The target is a DUF1877 family protein from Comamonas. The site is formed mainly by two helical stretches and their adjoining loops.

Target sequence: MSVQGLFYALPRHGLRALLVEPSGIDDYLQRHAEQGGPLAMLDQGSWWQQDMQRLSEIEAGVAVDGTLAQHCWAWPADLVTDSAQGLSAITATQLVQRMHAWQKAQDGMPPDIDALRYWVRRQAALRSFWQAAAQRRDAVLLYVV

Starting minibinder, 67 residues: EEEEDFMSREEAVELFNAIFKFFSENRPGGSEEDLKELAKRLMIELSEEYFGFNFFDFDFDDFERRR

The two are predicted to dock like this:
Amino acid sequence: MSVQGLFYALPRHGLRALLVEPSGIDDYLQRHAEQGGPLAMLDQGSWWQQDMQRLSEIEAGVAVDGTLAQHCWAWPADLVTDSAQGLSAITATQLVQRMHAWQKAQDGMPPDIDALRYWVRRQAALRSFWQAAAQRRDAVLLYVV
Amino acid sequence: EEEEDFMSREEAVELFNAIFKFFSENRPGGSEEDLKELAKRLMIELSEEYFGFNFFDFDFDDFERRR
Repeated sequence: MSVQGLFYALPRHGLRALLVEPSGIDDYLQRHAEQGGPLAMLDQGSWWQQDMQRLSEIEAGVAVDGTLAQHCWAWPADLVTDSAQGLSAITATQLVQRMHAWQKAQDGMPPDIDALRYWVRRQAALRSFWQAAAQRRDAVLLYVV
Repeated sequence: EEEEDFMSREEAVELFNAIFKFFSENRPGGSEEDLKELAKRLMIELSEEYFGFNFFDFDFDDFERRR
């Protein structure tokens, strides 16, 4: 119900191995998290879907076909690179304009400055994560818990 | 290595105007002076968060003579 979105950047050959054997995803991620191996990770919490909607330059990931990893989406390294290129073209002005337009389209809650700051920071974090992953030529795995 | 993400004066004006418009439409009752100050603060924050760059060299006094 409450779902948390964790984005992992991993070597492209690592993603390929996990897609062949998706049942190993949990062990792979836990091994790196517990042993302090530097697997870049971004925790976008429960708002990750809204973040993705506001950064449509990140194309939809491919759902991981597997019996054990039903809450995973994957971006091959080439797709990560393409999306990062699109994200790099977004100016700060355009991001503000998107958030302003998004808030005007919302029904109910009045917008405020803290909400704007919150959403911009989340978008910036996701953009930076994608750009860094692309620079390393990594793939990305979204793990939803 | 931050040099590739420098914001030009024109880009800074555009960003400020977009933020000021957001505040003007979403914070009724604020004075223009207060909204300008909030817009400056958010402009700096967005630049640091989104571009990883400090506005140390930006001349806000010269910027305010525009609009």

On the target, one stretch presents Ala92, Val96, His100 and Lys104, a loop supplies Pro111 and Ile113, and the other stretch runs from Leu116 to Arg127. The binder meets them with two helices. All structures and binding effects here are computed rather than measured, and may be mistaken. Each candidate mutates the baseline, meaning the best binder so far, and is compared with it.

## Candidate 1

What happens with L15M/F23K/Y50H, which alters both binder helices?

Prediction: It scores far below the baseline and has no reliable placement. Originally, Leu15 touches target Ala92, Phe23 covers target Ile113, and Tyr50 lies against target Leu95, Ala124 and Arg127. A charge beside nonpolar Ile113 and a smaller ring at 50 could both hurt, but their effects cannot be separated.

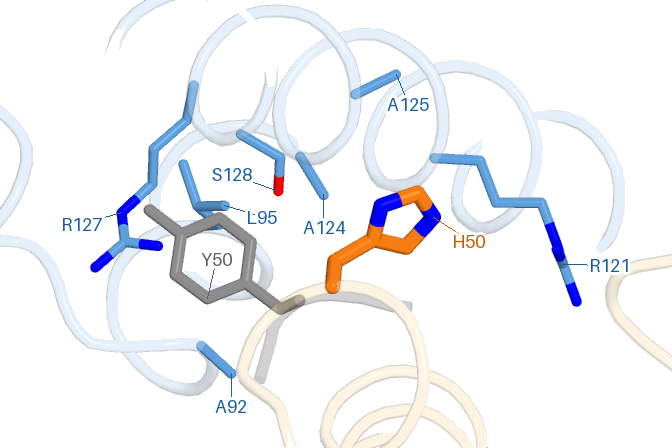
Y50H near target Leu95, Ala124 and Arg127, with the old side chain gray, the new one orange and target residues blue. Each close-up shows one of several predicted models, with close polar atoms joined by dashes; the text counts only contacts that most of the models share.

## Candidate 2

How does E25Q/L46W/Y50E fare?

Prediction: This combination scores far below the baseline, its position uncertain. Glutamine cannot keep the salt bridge from Glu25, in helix 1, to target Lys104. In helix 2, tryptophan may crowd target Val120, where Leu46 fits, and position 50 loses its ring.

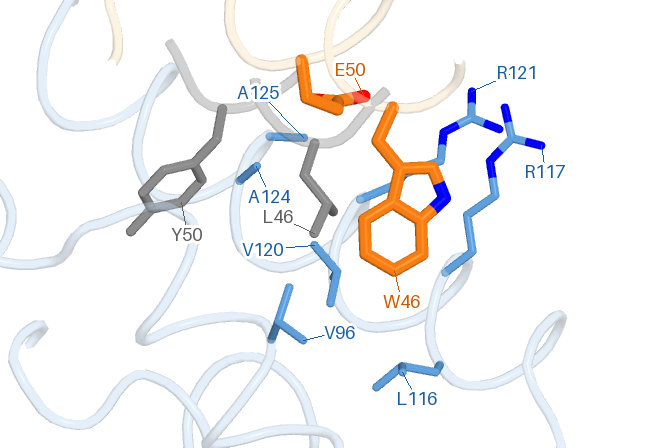
Y50E/L46W near target Leu116, Val120 and Ala124.

## Candidate 3

What does Y50E do alone?

Prediction: It scores below the baseline, with no dependable pose. Glutamate might seem a natural partner for target Arg127, but it probably cannot replace the broad surface that tyrosine lays against target Leu95 and Ala124.

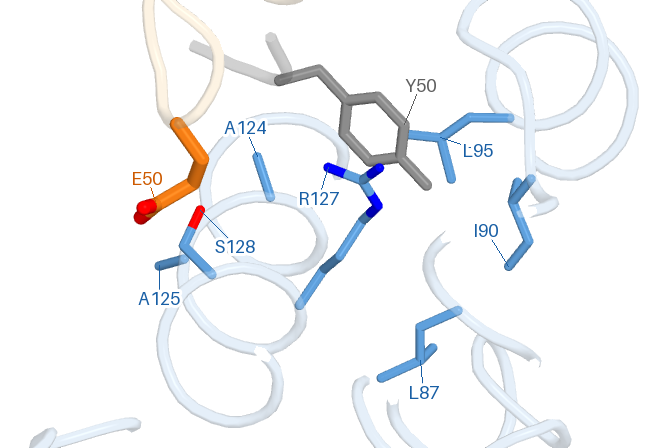
Y50E, laid onto the earlier design's pose, near target Leu95, Ala124 and Arg127.

## Candidate 4

E45D shortens an acidic side chain in helix 2. What follows?

Prediction: The candidate scores below the baseline and cannot be placed confidently. Glu45 forms salt bridges with target Arg117 and Arg121. Aspartate keeps the charge, so reach appears to matter.

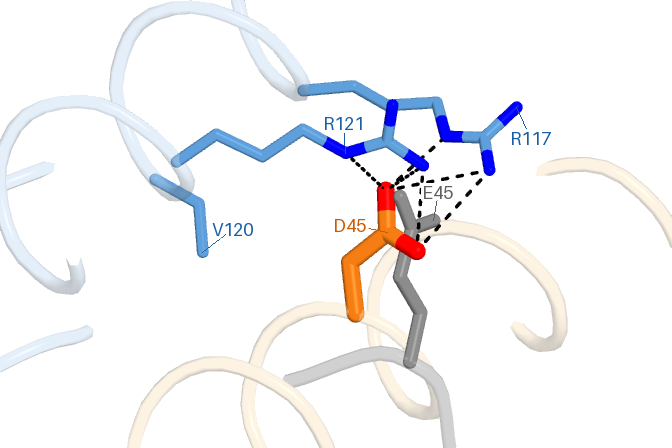
E45D beside target Arg117, Val120 and Arg121.

## Candidate 5

Where does E14Y/I19K/E25D, all in helix 1, land?

Prediction: It scores far below the baseline, without a settled pose. Glu14 only grazes target Thr93, so the other mutations are likelier causes. Lysine puts charge where Ile19 meets target Val96, and aspartate may fall short of Glu25's partners, target His100 and Lys104.

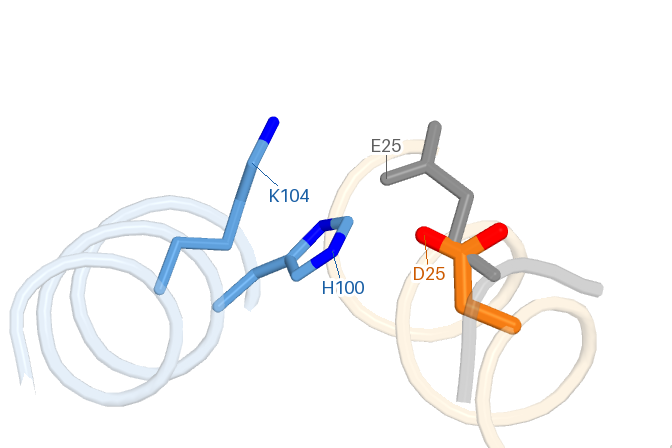
E25D, laid onto the earlier design's pose, with target His100 and Lys104.

## Candidate 6

How about I19L, which exchanges one isomer for another?

Prediction: Leucine scores below the baseline. Both side chains rest against target Val96, so the contacts do not explain the difference.

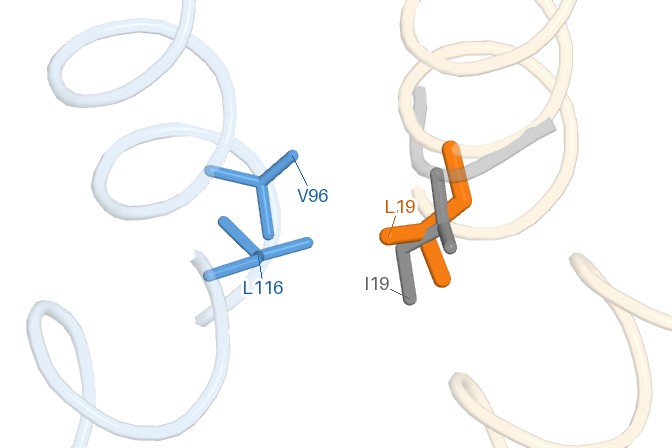
I19L with target Val96 and Leu116.

## Candidate 7

What comes of R27L/L38Y/L42M, in the binder's loop and helix 2?

Prediction: It scores above the baseline, and all three mutations carry forward. Arg27 and Leu38 hardly reach target Ile113, whereas Leu27 and Tyr38 both press against it, and Leu27 also meets target Asp112. Met42 keeps contact with target Arg117 but not Leu116, and binder Glu49 loses its packing against target Arg121. Better coverage of nonpolar Ile113 plausibly outweighs these losses, though no single mutation can take the credit.

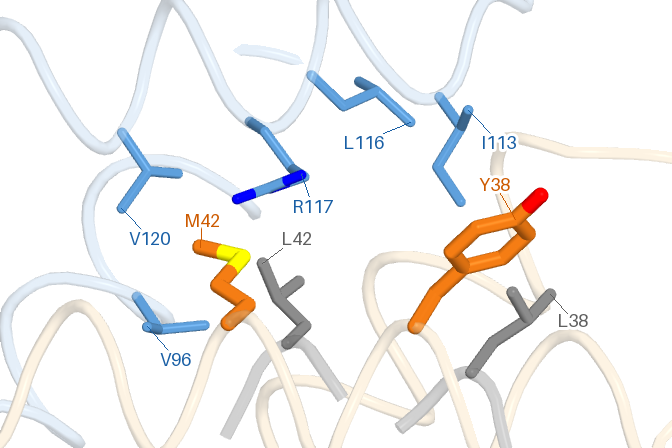
L42M/L38Y near target Ile113, Leu116 and Arg117.

## Candidate 8

How does Y50E behave on this baseline?

Prediction: Here it scores far below. Tyrosine and glutamate both touch target Ala124 and make a backbone hydrogen bond to target Arg127, leaving the drop unexplained by contacts. The cost of partly burying a charge is one possibility.

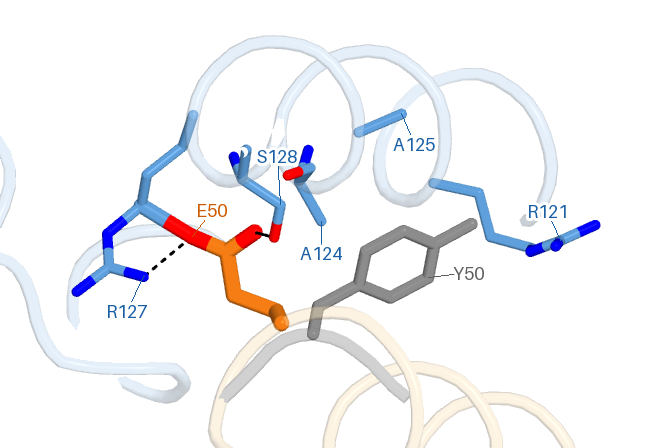
Y50E near target Arg121, Ala124 and Arg127.

## Candidate 9

F23Y adds a hydroxyl in helix 1. Does it matter?

Prediction: It scores about level with the baseline and is not kept. Tyr23 stays against target Ile113 and hydrogen-bonds to its backbone, but loses Phe23's contact with target Leu116. Gain and loss may cancel.

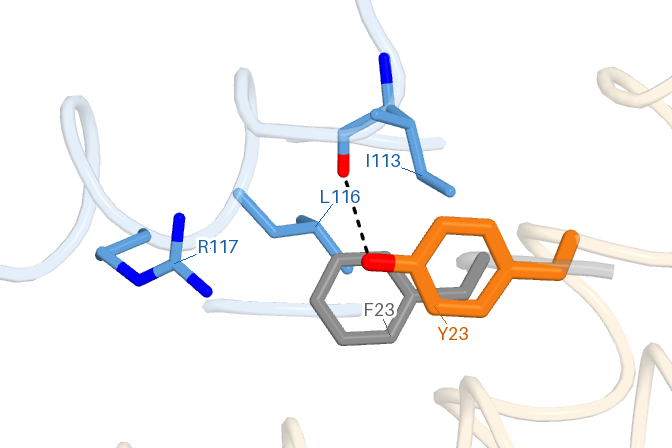
F23Y beside target Ile113 and Leu116.

## Candidate 10

What is the effect of A18D/E45S/F51L, spread over both helices?

Prediction: The trio scores far below the baseline, with no trustworthy placement. Aspartate brings charge to where Ala18 meets target Val96, and serine gives up the salt bridges to target Arg117 and Arg121. Leucine removes the ring lying against target Thr91, Ala92 and Leu95. Any of these could contribute.

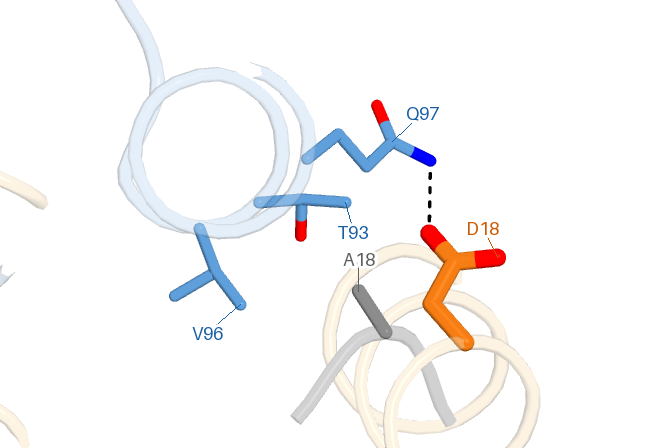
A18D near target Thr93, Val96 and Gln97.

## Candidate 11

What does the hydroxyl of F51Y do in helix 2?

Prediction: This candidate scores above the baseline and replaces it. Tyr51 gives up contact with target Thr91 and Leu95, but stays against Ala92 and hydrogen-bonds to its backbone. Neighbouring binder Tyr50 gains a hydrogen bond to the backbone of target Ile90 and contact with Thr91 and Ala92. This end of the helix seems better anchored, although binder Asn26 loses a hydrogen bond to target Gln103.

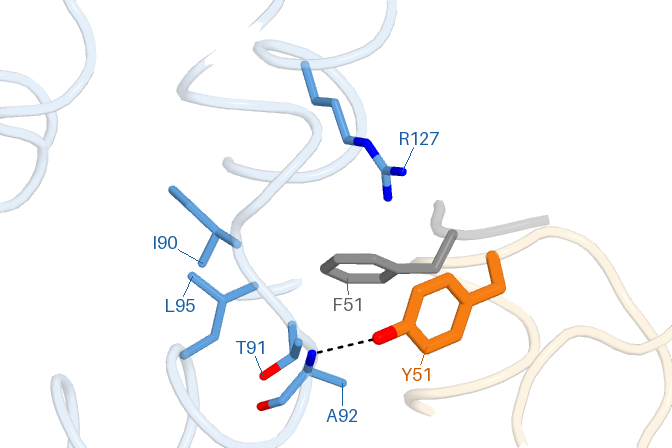
F51Y near target Ile90, Thr91 and Ala92.

## Candidate 12

Does E14S, in helix 1, change anything?

Prediction: It scores about the same as the baseline, so Glu14 stays. Serine hydrogen-bonds to target Thr93, which glutamate only brushes. At the interface's edge, such a bond may merely replace one with water.

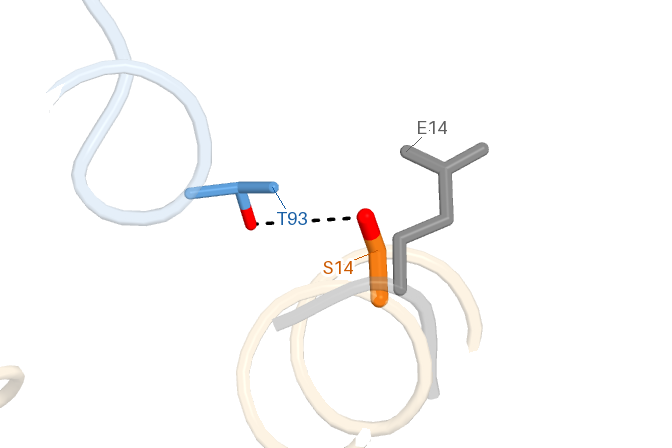
E14S beside target Thr93.

## Candidate 13

What happens when L46A trims a side chain in helix 2?

Prediction: Alanine scores far below the baseline. Leu46 sits against target Leu116 and Val120, while Ala46 scarcely reaches Val120. Binder Phe23 and Met42 pick up contacts as Phe22 and Tyr50 lose some. That rearrangement apparently cannot make up for a gap in the hydrophobic core of the interface.

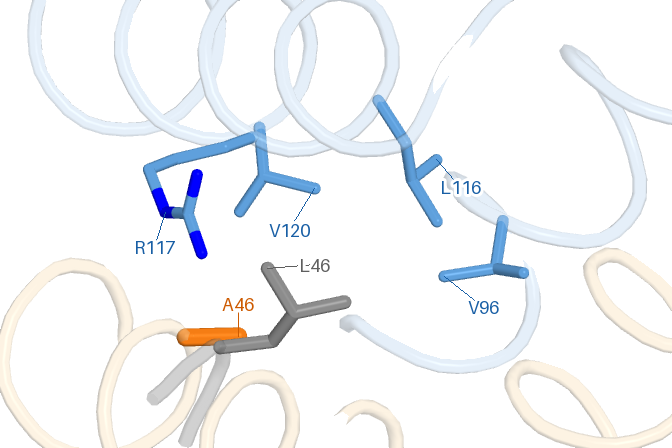
L46A near target Leu116, Arg117 and Val120.

## Candidate 14

How does F22Y, in helix 1, compare?

Prediction: It scores roughly even with the baseline, which stands. Tyr22 retains contact with target His100, Gln103 and Leu116 and adds a hydrogen bond to Gln103. Losing contact with target Met99 and Ile113 may offset that bond.

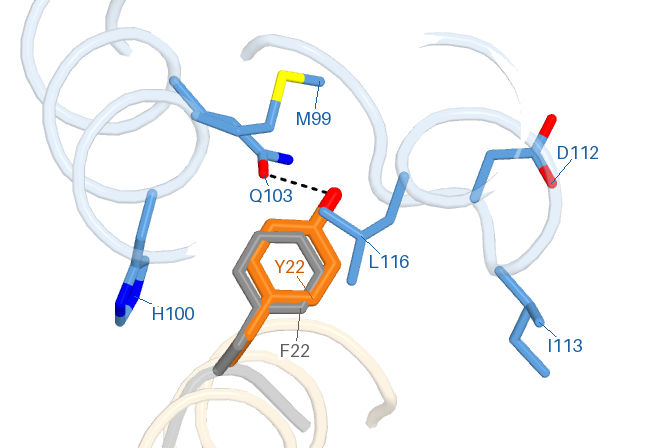
F22Y among target Met99, His100, Gln103 and Leu116.

## Candidate 15

F23M swaps a ring for a flexible chain. With what result?

Prediction: Methionine scores on a par with the baseline and is not adopted. It still covers target Ile113, while binder Met42 gains contact with target Arg117. Position 23 seems to need nonpolar bulk more than aromaticity.

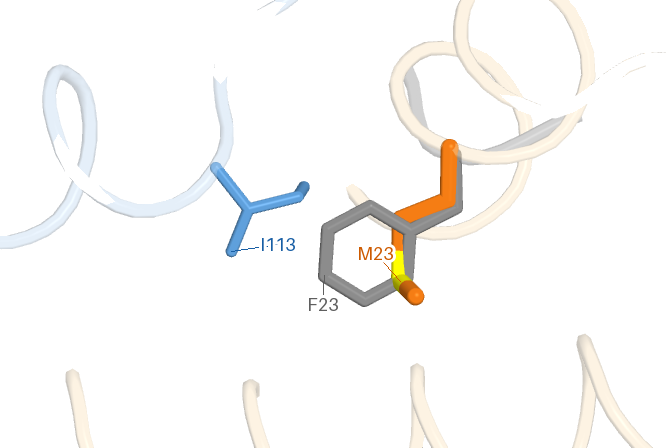
F23M beside target Ile113.

## Candidate 16

What does Y50W, with its larger ring system, produce?

Prediction: Tryptophan scores above the baseline and is carried forward. It keeps tyrosine's hydrogen bonds with target Ile90 and Arg127 and nearly the same neighbours, including target Leu95, Val120, Gln123 and Ala124, though not Thr91. Elsewhere, binder Ile19 gains target Leu116, and binder Phe22 trades target Met99 and Ile113 for Pro111 and Trp119. The indole may fill the space more fully, but the contacts alone do not settle it.

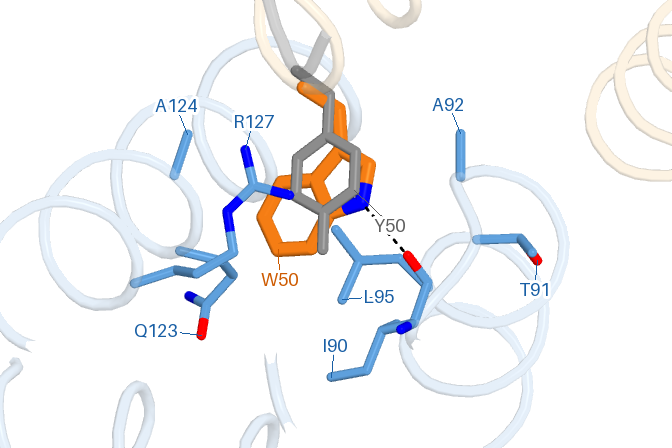
Y50W among target Ile90, Leu95, Gln123 and Arg127.

## Candidate 17

How does I19L/F22Y/M42V, involving both helices, turn out?

Prediction: It scores below the baseline. Leu19 loses target Leu116, and Tyr22 loses target Pro111 and Trp119 while gaining Met99. Met42 lies against target Leu116 and Arg117, but the shorter valine only skims Ile113 and Leu116. Binder Leu27 also leaves target Ile113. Looser packing is a likely cause, though each mutation's share is unknown.

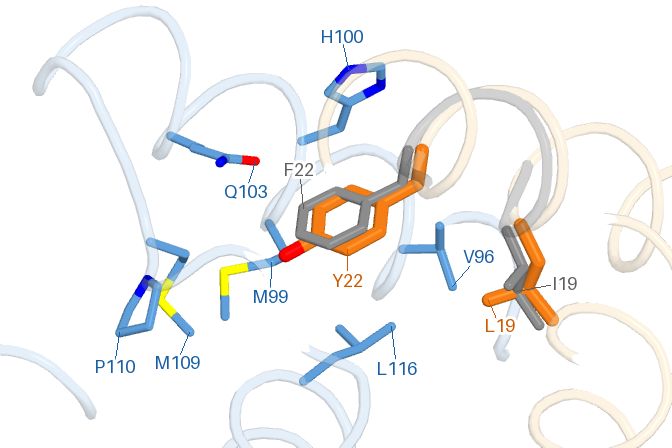
F22Y/I19L near target Val96, Met99, His100 and Leu116.

## Candidate 18

What about F22W/L46Y/Y51R, again across both helices?

Prediction: This set scores far below the baseline, and its pose is unresolved. Larger rings may crowd target Leu116, which both Phe22 and Leu46 touch. Arginine may also fail to reproduce Tyr51's fit against target Thr91 and Ala92.

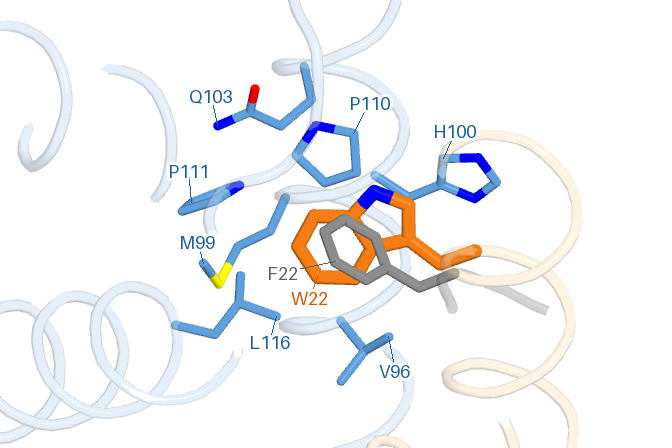
F22W near target His100, Gln103, Pro111 and Leu116.

## What the target favors

The best design is candidate 16, which carries R27L/L38Y/L42M/Y50W/F51Y. It scores far above the start and has a confidently predicted interface.

Final sequence: EEEEDFMSREEAVELFNAIFKFFSENLPGGSEEDLKEYAKRMMIELSEEWYGFNFFDFDFDDFERRR

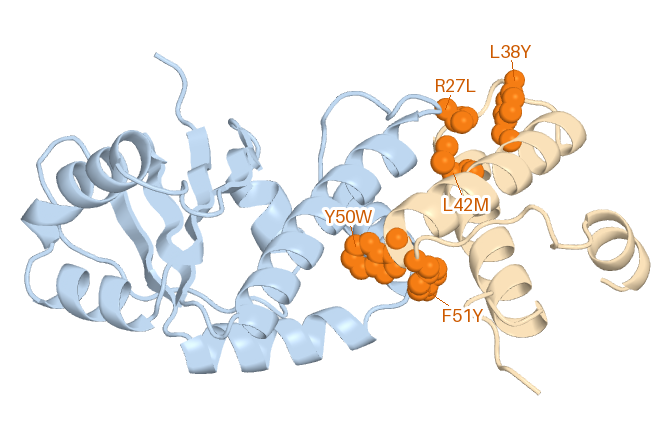
The final complex, with the target pale blue, the binder pale orange and side chains that differ from the start as orange spheres.

The predictions favor a hydrophobic centre, with binder Ala18 and Ile19 against target Val96, Phe22 against target His100 and Leu116, and Leu46 against target Leu116 and Val120. Around target Ile113 and Arg117, they favor binder Leu27, Tyr38 and Met42 as a group. Position 22 tolerates tyrosine, and position 23 accepts tyrosine or methionine.

Near target Ile90 and Ala92, the preference is for large aromatics that also hydrogen-bond to the backbone, namely binder Trp50 and Tyr51. Binder Glu45 supplies charge and reach toward target Arg117, and Glu25 seems to do likewise for target Lys104, although it is never mutated alone.

The predictions argue against shrinking Leu46, shortening Glu45, replacing Ile19 with leucine or putting glutamate at 50. Less directly, they discourage charges facing target Val96 or Ile113. An added hydrogen bond is not enough by itself, and seems most useful when the packing around it improves too.